# Fitting a minibinder to a DUF2147 domain

A protein surface that mixes basic side chains, exposed backbone and greasy loops poses a problem of compromise: a partner must cover the nonpolar patches without stranding the polar groups beside them. Such a surface was offered here by a DUF2147 domain-containing protein from Terriglobus roseus, and the partner was a 93-residue minibinder. Every structure and outcome below reflects a computer model's view of the interface, and none was measured in a laboratory.

Target sequence: MRVFGAASLLLMCGFLQLSTNVVRAQQNGILGYWKEPGGSVIHVATCGKDVCATLAAISPTAPGRVDNNNPDAGLRTRSLCGLRLGEGFQMVNPTKAEDGKLYDPKSGRTYNGRMESHGDVLSLRGYVGISLLGRTEKWNRTSETAVCKQ

Starting binder: NRIRELLASLERTISEALAAAIIEAAREDDDEDLDDEEEDEISRALYRFFRRYEERYERRGEGPFTRELRRIYDEQKEFYQDGFLAFFRDLRQ

Folding the sequences together gives this model.
Amino acid sequence: MRVFGAASLLLMCGFLQLSTNVVRAQQNGILGYWKEPGGSVIHVATCGKDVCATLAAISPTAPGRVDNNNPDAGLRTRSLCGLRLGEGFQMVNPTKAEDGKLYDPKSGRTYNGRMESHGDVLSLRGYVGISLLGRTEKWNRTSETAVCKQ
Amino acid sequence: NRIRELLASLERTISEALAAAIIEAAREDDDEDLDDEEEDEISRALYRFFRRYEERYERRGEGPFTRELRRIYDEQKEFYQDGFLAFFRDLRQ
């Protein structure tokens, strides 16, 4: 009998279409690996109910690899590699997350943050108070992966 | 348009009322014609206004700043003095 074969093919086609749509949404969204202009790589991923940003690789030309400027003296010896730079982001849709916090190890300061992707570009805005009072960085999607262990 | 016209006026004068009008216009309008680059331009211009204002009245702390604009300036000054995400700024530039 050949009818069972046809039914199985239709089911597999249906699952394939659904999987393809999910993959496309993720590739166009904020999640993934992003390269900042200095050459460091940041991994944006879900962390519980939130979205977080973790330093996945440090550029060879980065000015430092240790969190020396942290306001907490007990944290000043920790490695930057693998450090969570962003946390608490609330996903609005696959391409946008808001109300997060961004830690800048150079200044030791934490800012309010939001992010939005447009294809292979991630716009990351840090601000104080209202969003208007801030600055935006643009990072490029990359296939480079994490080399940081922590 | 309206925000850009106000901003140009602010860059040429020390005016608390114009700074407040820019901030209010940016808060209340629901339009989406301000992208991140436009917000960056406005933020930088407001910072320049606050710096010129502070330079003129720094010793006295007596300028005509409202409490609200003073709070906004203190937040922006902190933001711009240390740079934002500056540990990634070791670019070949």
């Amino acid at each position: 009998m050949r009818v069972f074969g046809a039914a199985s093919l239709l089911l597999m086609c249906g699952f394939l279409q659904l999987s393809t749509n999910v993959v496309r949404a993720q590739q166009n969204g904020i999640l993934g690996y992003w390269k900042e202009p200095g050459g460091s790589v940041i991994h944006v991923a879900t962390c519980g109910k939130d979205v977080c940003a973790t330093l996945a690789a440090i550029s060879p030309t980065a000015p430092g690899r240790v969190d020396n400027n942290n306001p907490d003296a007990g944290l000043r010896t920790r490695s930057l590699c693998g450090l969570r730079l962003g946390e608490g982001f609330q996903m609005v849709n696959p391409t946008k997350a808001e109300d997060g916090k961004l830690y800048d190890p150079k200044s030791g300061r934490t800012y309010n943050g939001r992010m939005e992707s447009h294809g292979d570009v991630l716009s990351l805005r840090g601000y104080v108070g209202i969003s208007l009072l801030g600055r935006t960085e643009k990072w490029n999607r990359t296939s480079e992966t994490a080399v940081c262990k922590q | 348009n309206r925000i850009r016209e106000l901003l140009a006026s602010l860059e040429r004068t020390i005016s608390e009322a114009l700074a407040a009008a820019i901030i209010e216009a940016a808060r209340e309008d629901d339009d989406e014609d301000l992208d991140d680059e436009e917000e960056d331009e406005i933020s930088r211009a407001l910072y320049r206004f606050f710096r010129r204002y502070e330079e003129r009245y720094e010793r006295r702390g007596e300028g005509p700043f409202t409490r609200e604009l003073r709070r906004i300036y203190d937040e922006q000054k902190e933001f711009y003095q240390d740079g934002f995400l500056a540990f990634f700024r070791d670019l070949r530039q």

Each trial mutated the parent sequence, meaning the best design up to that point, and was judged against it. Mutated residues belong to the binder, and the partners they touched belong to the target.

Trial 1. R27K+D40P altered an arginine in helix 2 that rested against I130, and an aspartate in helix 3 that paired with R125, touched R135 and hydrogen-bonded to the T136 backbone. The variant was expected to bind more weakly than the parent sequence. No reliable pose emerged. Proline lacks a charge and disrupts helices, so D40P was the likelier culprit.

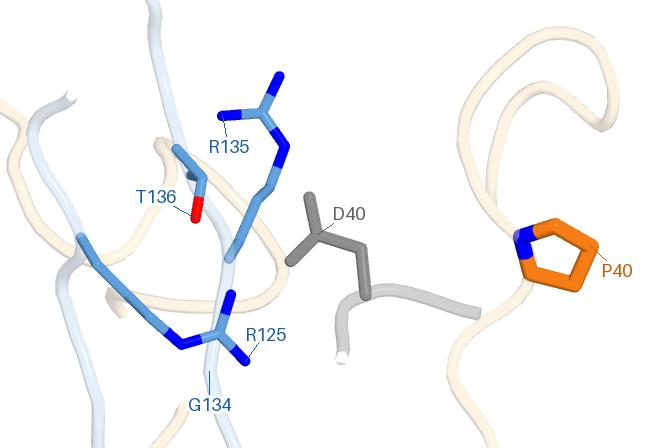
D40P, overlaid on the parent's pose near target R125, R135 and T136, with the old side chain gray, the new one orange and target residues blue. Each close-up shows one of several predicted models, with close polar atoms joined by dashes; the description keeps to bonds found in a majority of the models.

Trial 2. S43G+L46I changed helix 3, where S43 hydrogen-bonded to the backbone of L132 and G134, and L46 grazed L132 and L133. Under these mutations, predicted binding was worse. The model could not place the binder with confidence. Glycine removed the hydroxyl, and both replacements favor helices less, so either may have contributed.

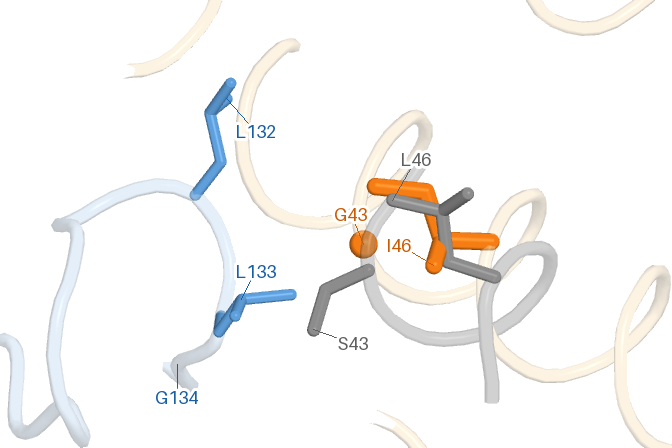
S43G+L46I beside target L132, L133 and G134.

Trial 3. I72H+E75R replaced helix 4 residues that lay against L133 and V128, respectively. The computed outcome was a destabilized complex, with no dependable geometry. Histidine may have been too polar for a leucine partner, while arginine brought positive charge toward an already basic site.

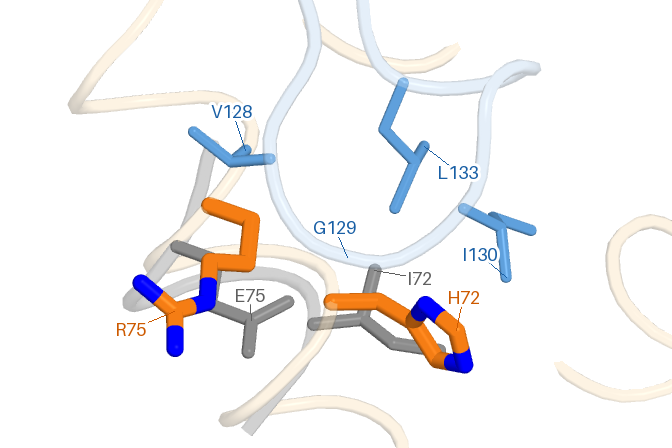
I72H+E75R, overlaid on the parent's pose near target V128 and L133.

Trial 4. E39Q+D40H targeted neighboring acids in helix 3. Both formed salt bridges with R125, and E39 also engaged R114, S131 and L132. The variant behaved in the model as a compromised binder. Its position was uncertain; removing both charges together plausibly left R125 without a counterion.

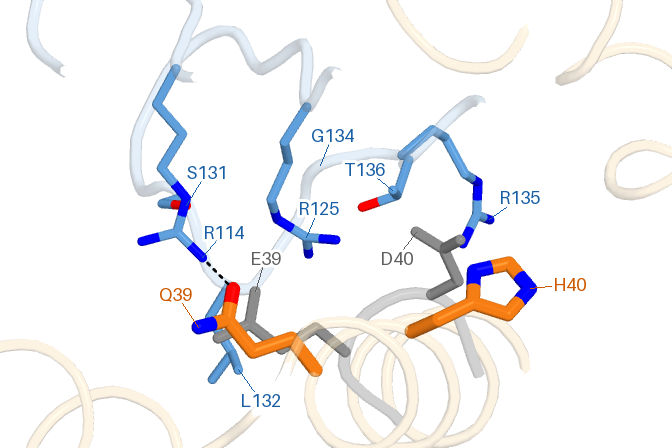
E39Q+D40H near target R114, R125 and R135.

Trial 5. R27Q+F87N exchanged the arginine against I130 and a loop phenylalanine against P105 and K106. One would expect looser binding from this variant. The prediction gave no trustworthy arrangement. Both replacements were shorter and offered less nonpolar surface, which may explain the loss.

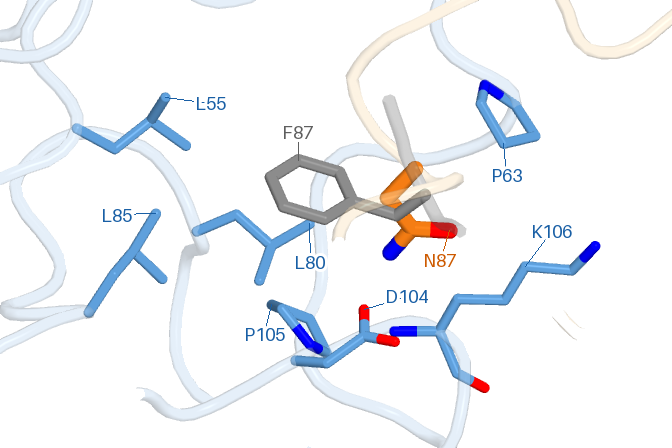
F87N near target D104, P105 and K106.

Trial 6. E37D+D90Y shortened the helix 3 acid paired with K138 and put a ring at a loop position with no lasting contact. With this pair, modelled binding deteriorated and the pose was unresolved. The parent's contacts offered no clear explanation, since the negative charge at 37 was preserved.

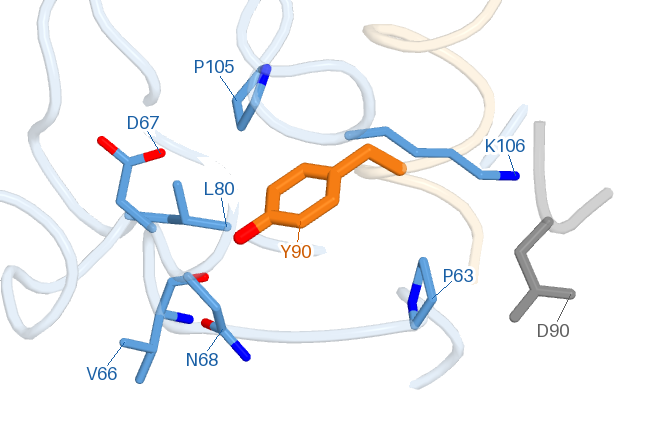
D90Y, overlaid on the parent's pose near target P63, L80 and P105.

Trial 7. F87I+R89V changed the ring against P105 and K106, along with a loop arginine lying close to the like-charged R135. The predicted effect was a less stable complex, without a credible pose. Any relief of repulsion was evidently insufficient; branched isoleucine perhaps could not replace a flat ring.

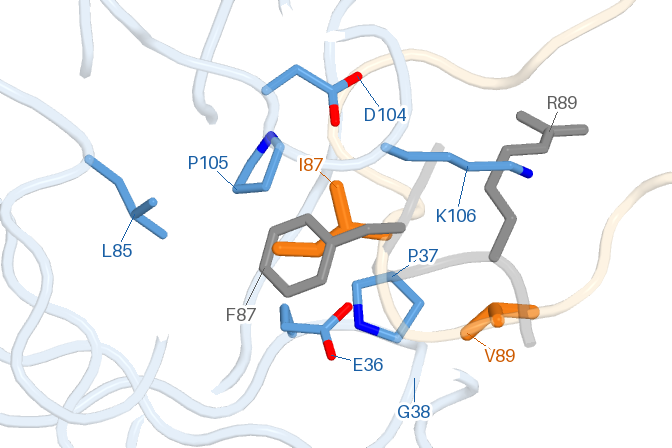
F87I+R89V near target E36, P37, P105 and K106.

Trial 8. E75D+F84H altered the glutamate against V128 and a loop phenylalanine nestled among L102, Y111, R125, G126, R135 and E137. This variant was predicted to be a poorer binder, and it found no settled position. Aspartate may have fallen short of V128, or a polar ring may have suited that partly nonpolar hollow badly.

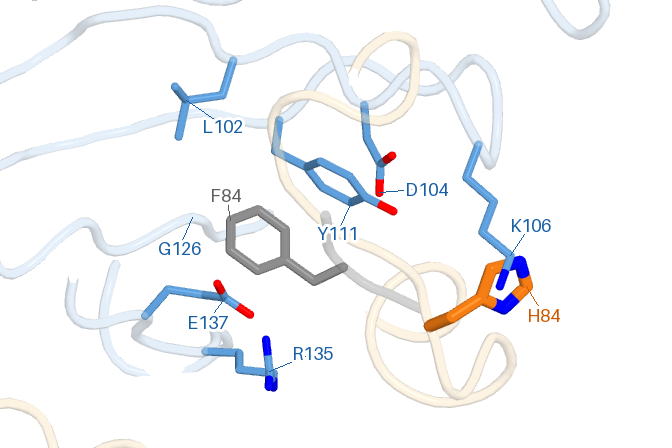
F84H, overlaid on the parent's pose near target L102, Y111 and R135.

Trial 9. E75P+L91N again replaced the partner of V128, together with a loop leucine that had no persistent contact. Weaker binding than the parent's was expected. The binder's placement remained doubtful, possibly because proline distorted helix 4.

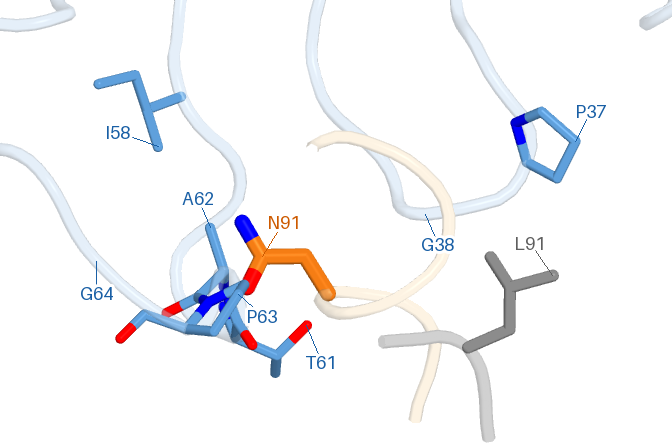
L91N, overlaid on the parent's pose near target P37, A62 and P63.

Trial 10. Q76E+L85F changed a helix 4 glutamine that brushed L133, and the binder's loop leucine that contacted D104 and W139 and made a backbone hydrogen bond to D104. Under these mutations, computed binding declined. No convincing pose was obtained. A charge beside L133 or a bulkier ring beside W139 could each have been responsible.

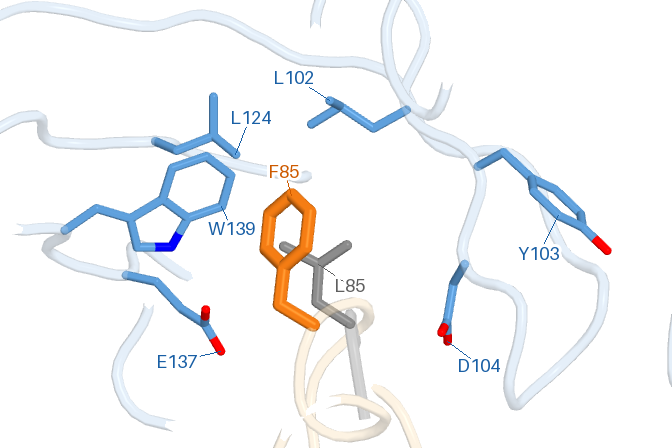
L85F near target L102, D104 and W139.

Trial 11. Q76L+A86T revisited the glutamine near L133 and changed a loop alanine that touched K106 and bonded through its backbone to D104. The predicted outcome was a stabilized complex, and both mutations entered the parent sequence. L76 now pressed against L133, whereas T86 only skimmed K106 and E137. Elsewhere, binder E39 gained a hydrogen bond to the L132 backbone, S43 traded its G134 bond for one to R125, and F79 reached Y127. Leucine meeting leucine was the most plausible benefit, although it was not tested alone.

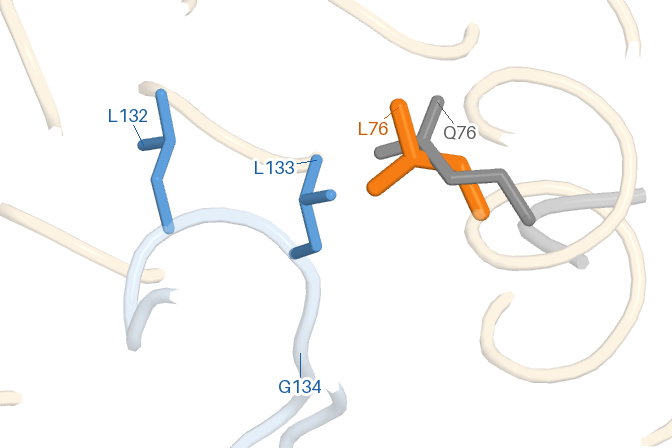
Q76L beside target L132, L133 and G134.

Trial 12. D40S+G83A replaced the aspartate that bound R125 and the T136 backbone, and a loop glycine in slight contact with D104 and R135. The variant behaved in the calculation as a severely compromised binder, with no reliable pose. Serine could not preserve the salt bridge, which fitted the earlier losses with proline and histidine, though the added methyl at 83 may also have hindered the loop.

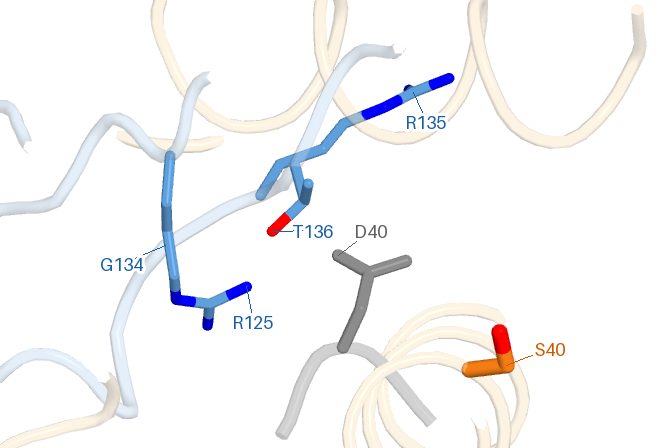
D40S, overlaid on the parent's pose near target R125, R135 and T136.

Trial 13. F79W+T86D enlarged a helix 4 ring that spanned Y111, G126 through V128, and L133 through R135, and put an acid where threonine skimmed K106 and E137. The variant was expected to bind less tightly. W79 kept most contacts but lost G126, and D86 formed no salt bridge with K106. Binder D36 gained contact with T136, but E39 and S43 lost their recently acquired hydrogen bonds. The larger ring may have nudged helix 3 out of place.

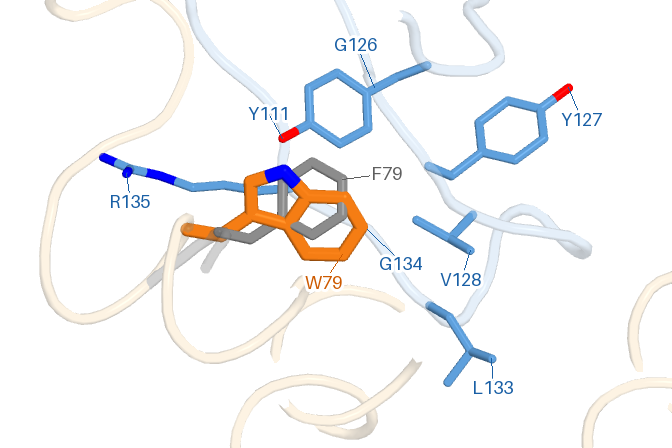
F79W among target Y111, V128, L133 and R135.

Trial 14. F79V+F84S shrank that same ring and the loop phenylalanine lying against Y111, R125, G126, R135 and E137. With both mutations, predicted binding was worse and the pose indeterminate. Valine probably covered too little of the surface that F79 had spanned, but the two effects were not separated.

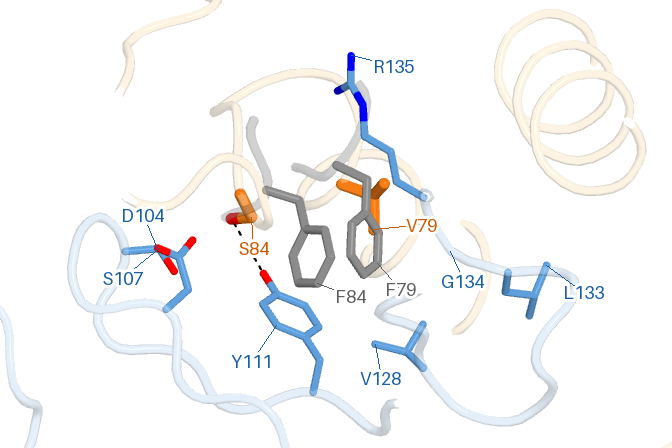
F79V+F84S near target Y111, V128 and R135.

Trial 15. I14D+F84G changed a loop isoleucine with no stable target contact and removed the side chain at 84 altogether. The computed result was a more stable complex, and both mutations were carried forward. D14 likewise made no steady contact, and G84 merely grazed D104 and Y111. Binder D36 exchanged its R114 salt bridge and an unfavorable approach to E116 for contacts with S123 and T136; D40 touched R135, and E37 released K138. The local contacts did not explain the gain. Glycine may have let the loop adopt a shape less accessible to phenylalanine, histidine or serine.

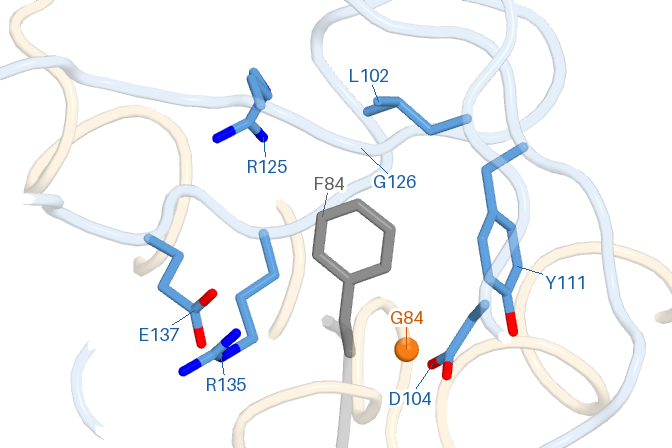
F84G near target D104, Y111 and R135.

Trial 16. E39L+T86S replaced the glutamate that paired with R114 and touched R125 and L132, and the threonine whose backbone now bonded to D104. The variant was predicted to be an improved binder and was retained. L39 lay against R125, while S86 kept the D104 bond and added one to K106; binder S43 lost contact with L133. Leucine may have suited the arginine's hydrocarbon stem while D40 supplied the countercharge, or the new serine bond may have driven the gain.

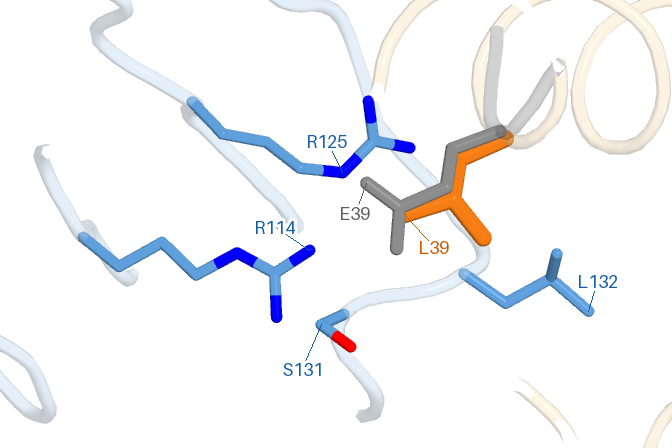
E39L near target R114, R125 and L132.

This last variant was the best overall. It differed from the start by I14D+E39L+Q76L+F84G+A86S and was predicted, with a confident interface, to bind far better.

Final binder: NRIRELLASLERTDSEALAAAIIEAAREDDDEDLDDEELDEISRALYRFFRRYEERYERRGEGPFTRELRRIYDELKEFYQDGGLSFFRDLRQ

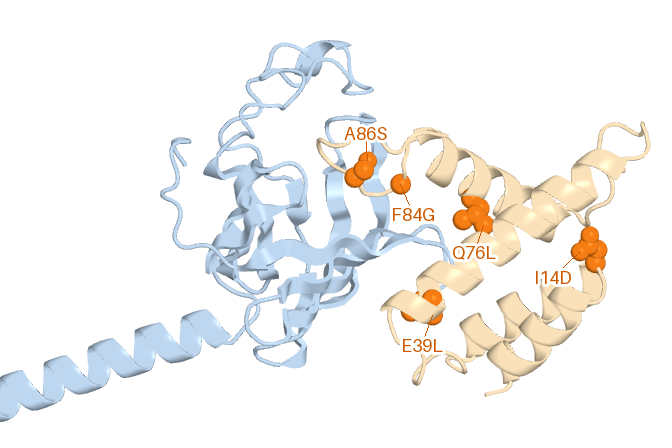
The final complex, with the target pale blue, the binder pale orange and side chains that differ from the start as orange spheres.

For this target, the predictions favored nonpolar cover held in place by selected polar contacts. The target's I130, L132 and L133 were covered by binder A26, R27, I42 and L76, and phenylalanine at 79 fitted between Y111, V128 and R135. Acids at 40 and 78, joined by D82, met target R125 and R109, while small hydroxyl side chains at 43 and 86 bonded to the G134 backbone and K106. Position 39 needed no charge when D40 remained. With glycine at 84, the final loop sat differently: binder L85 occupied the former F84 site by L102 and Y111, F87 reached W139, and F88 met L55 and P105.

The predictions argued against removing the acid at 40, resizing the ring at 79, placing proline in the contacting helices, giving up the ring at 87, or putting polar or charged replacements beside the target's L133. Because mutations always came in pairs, these preferences remained inferences about individual positions.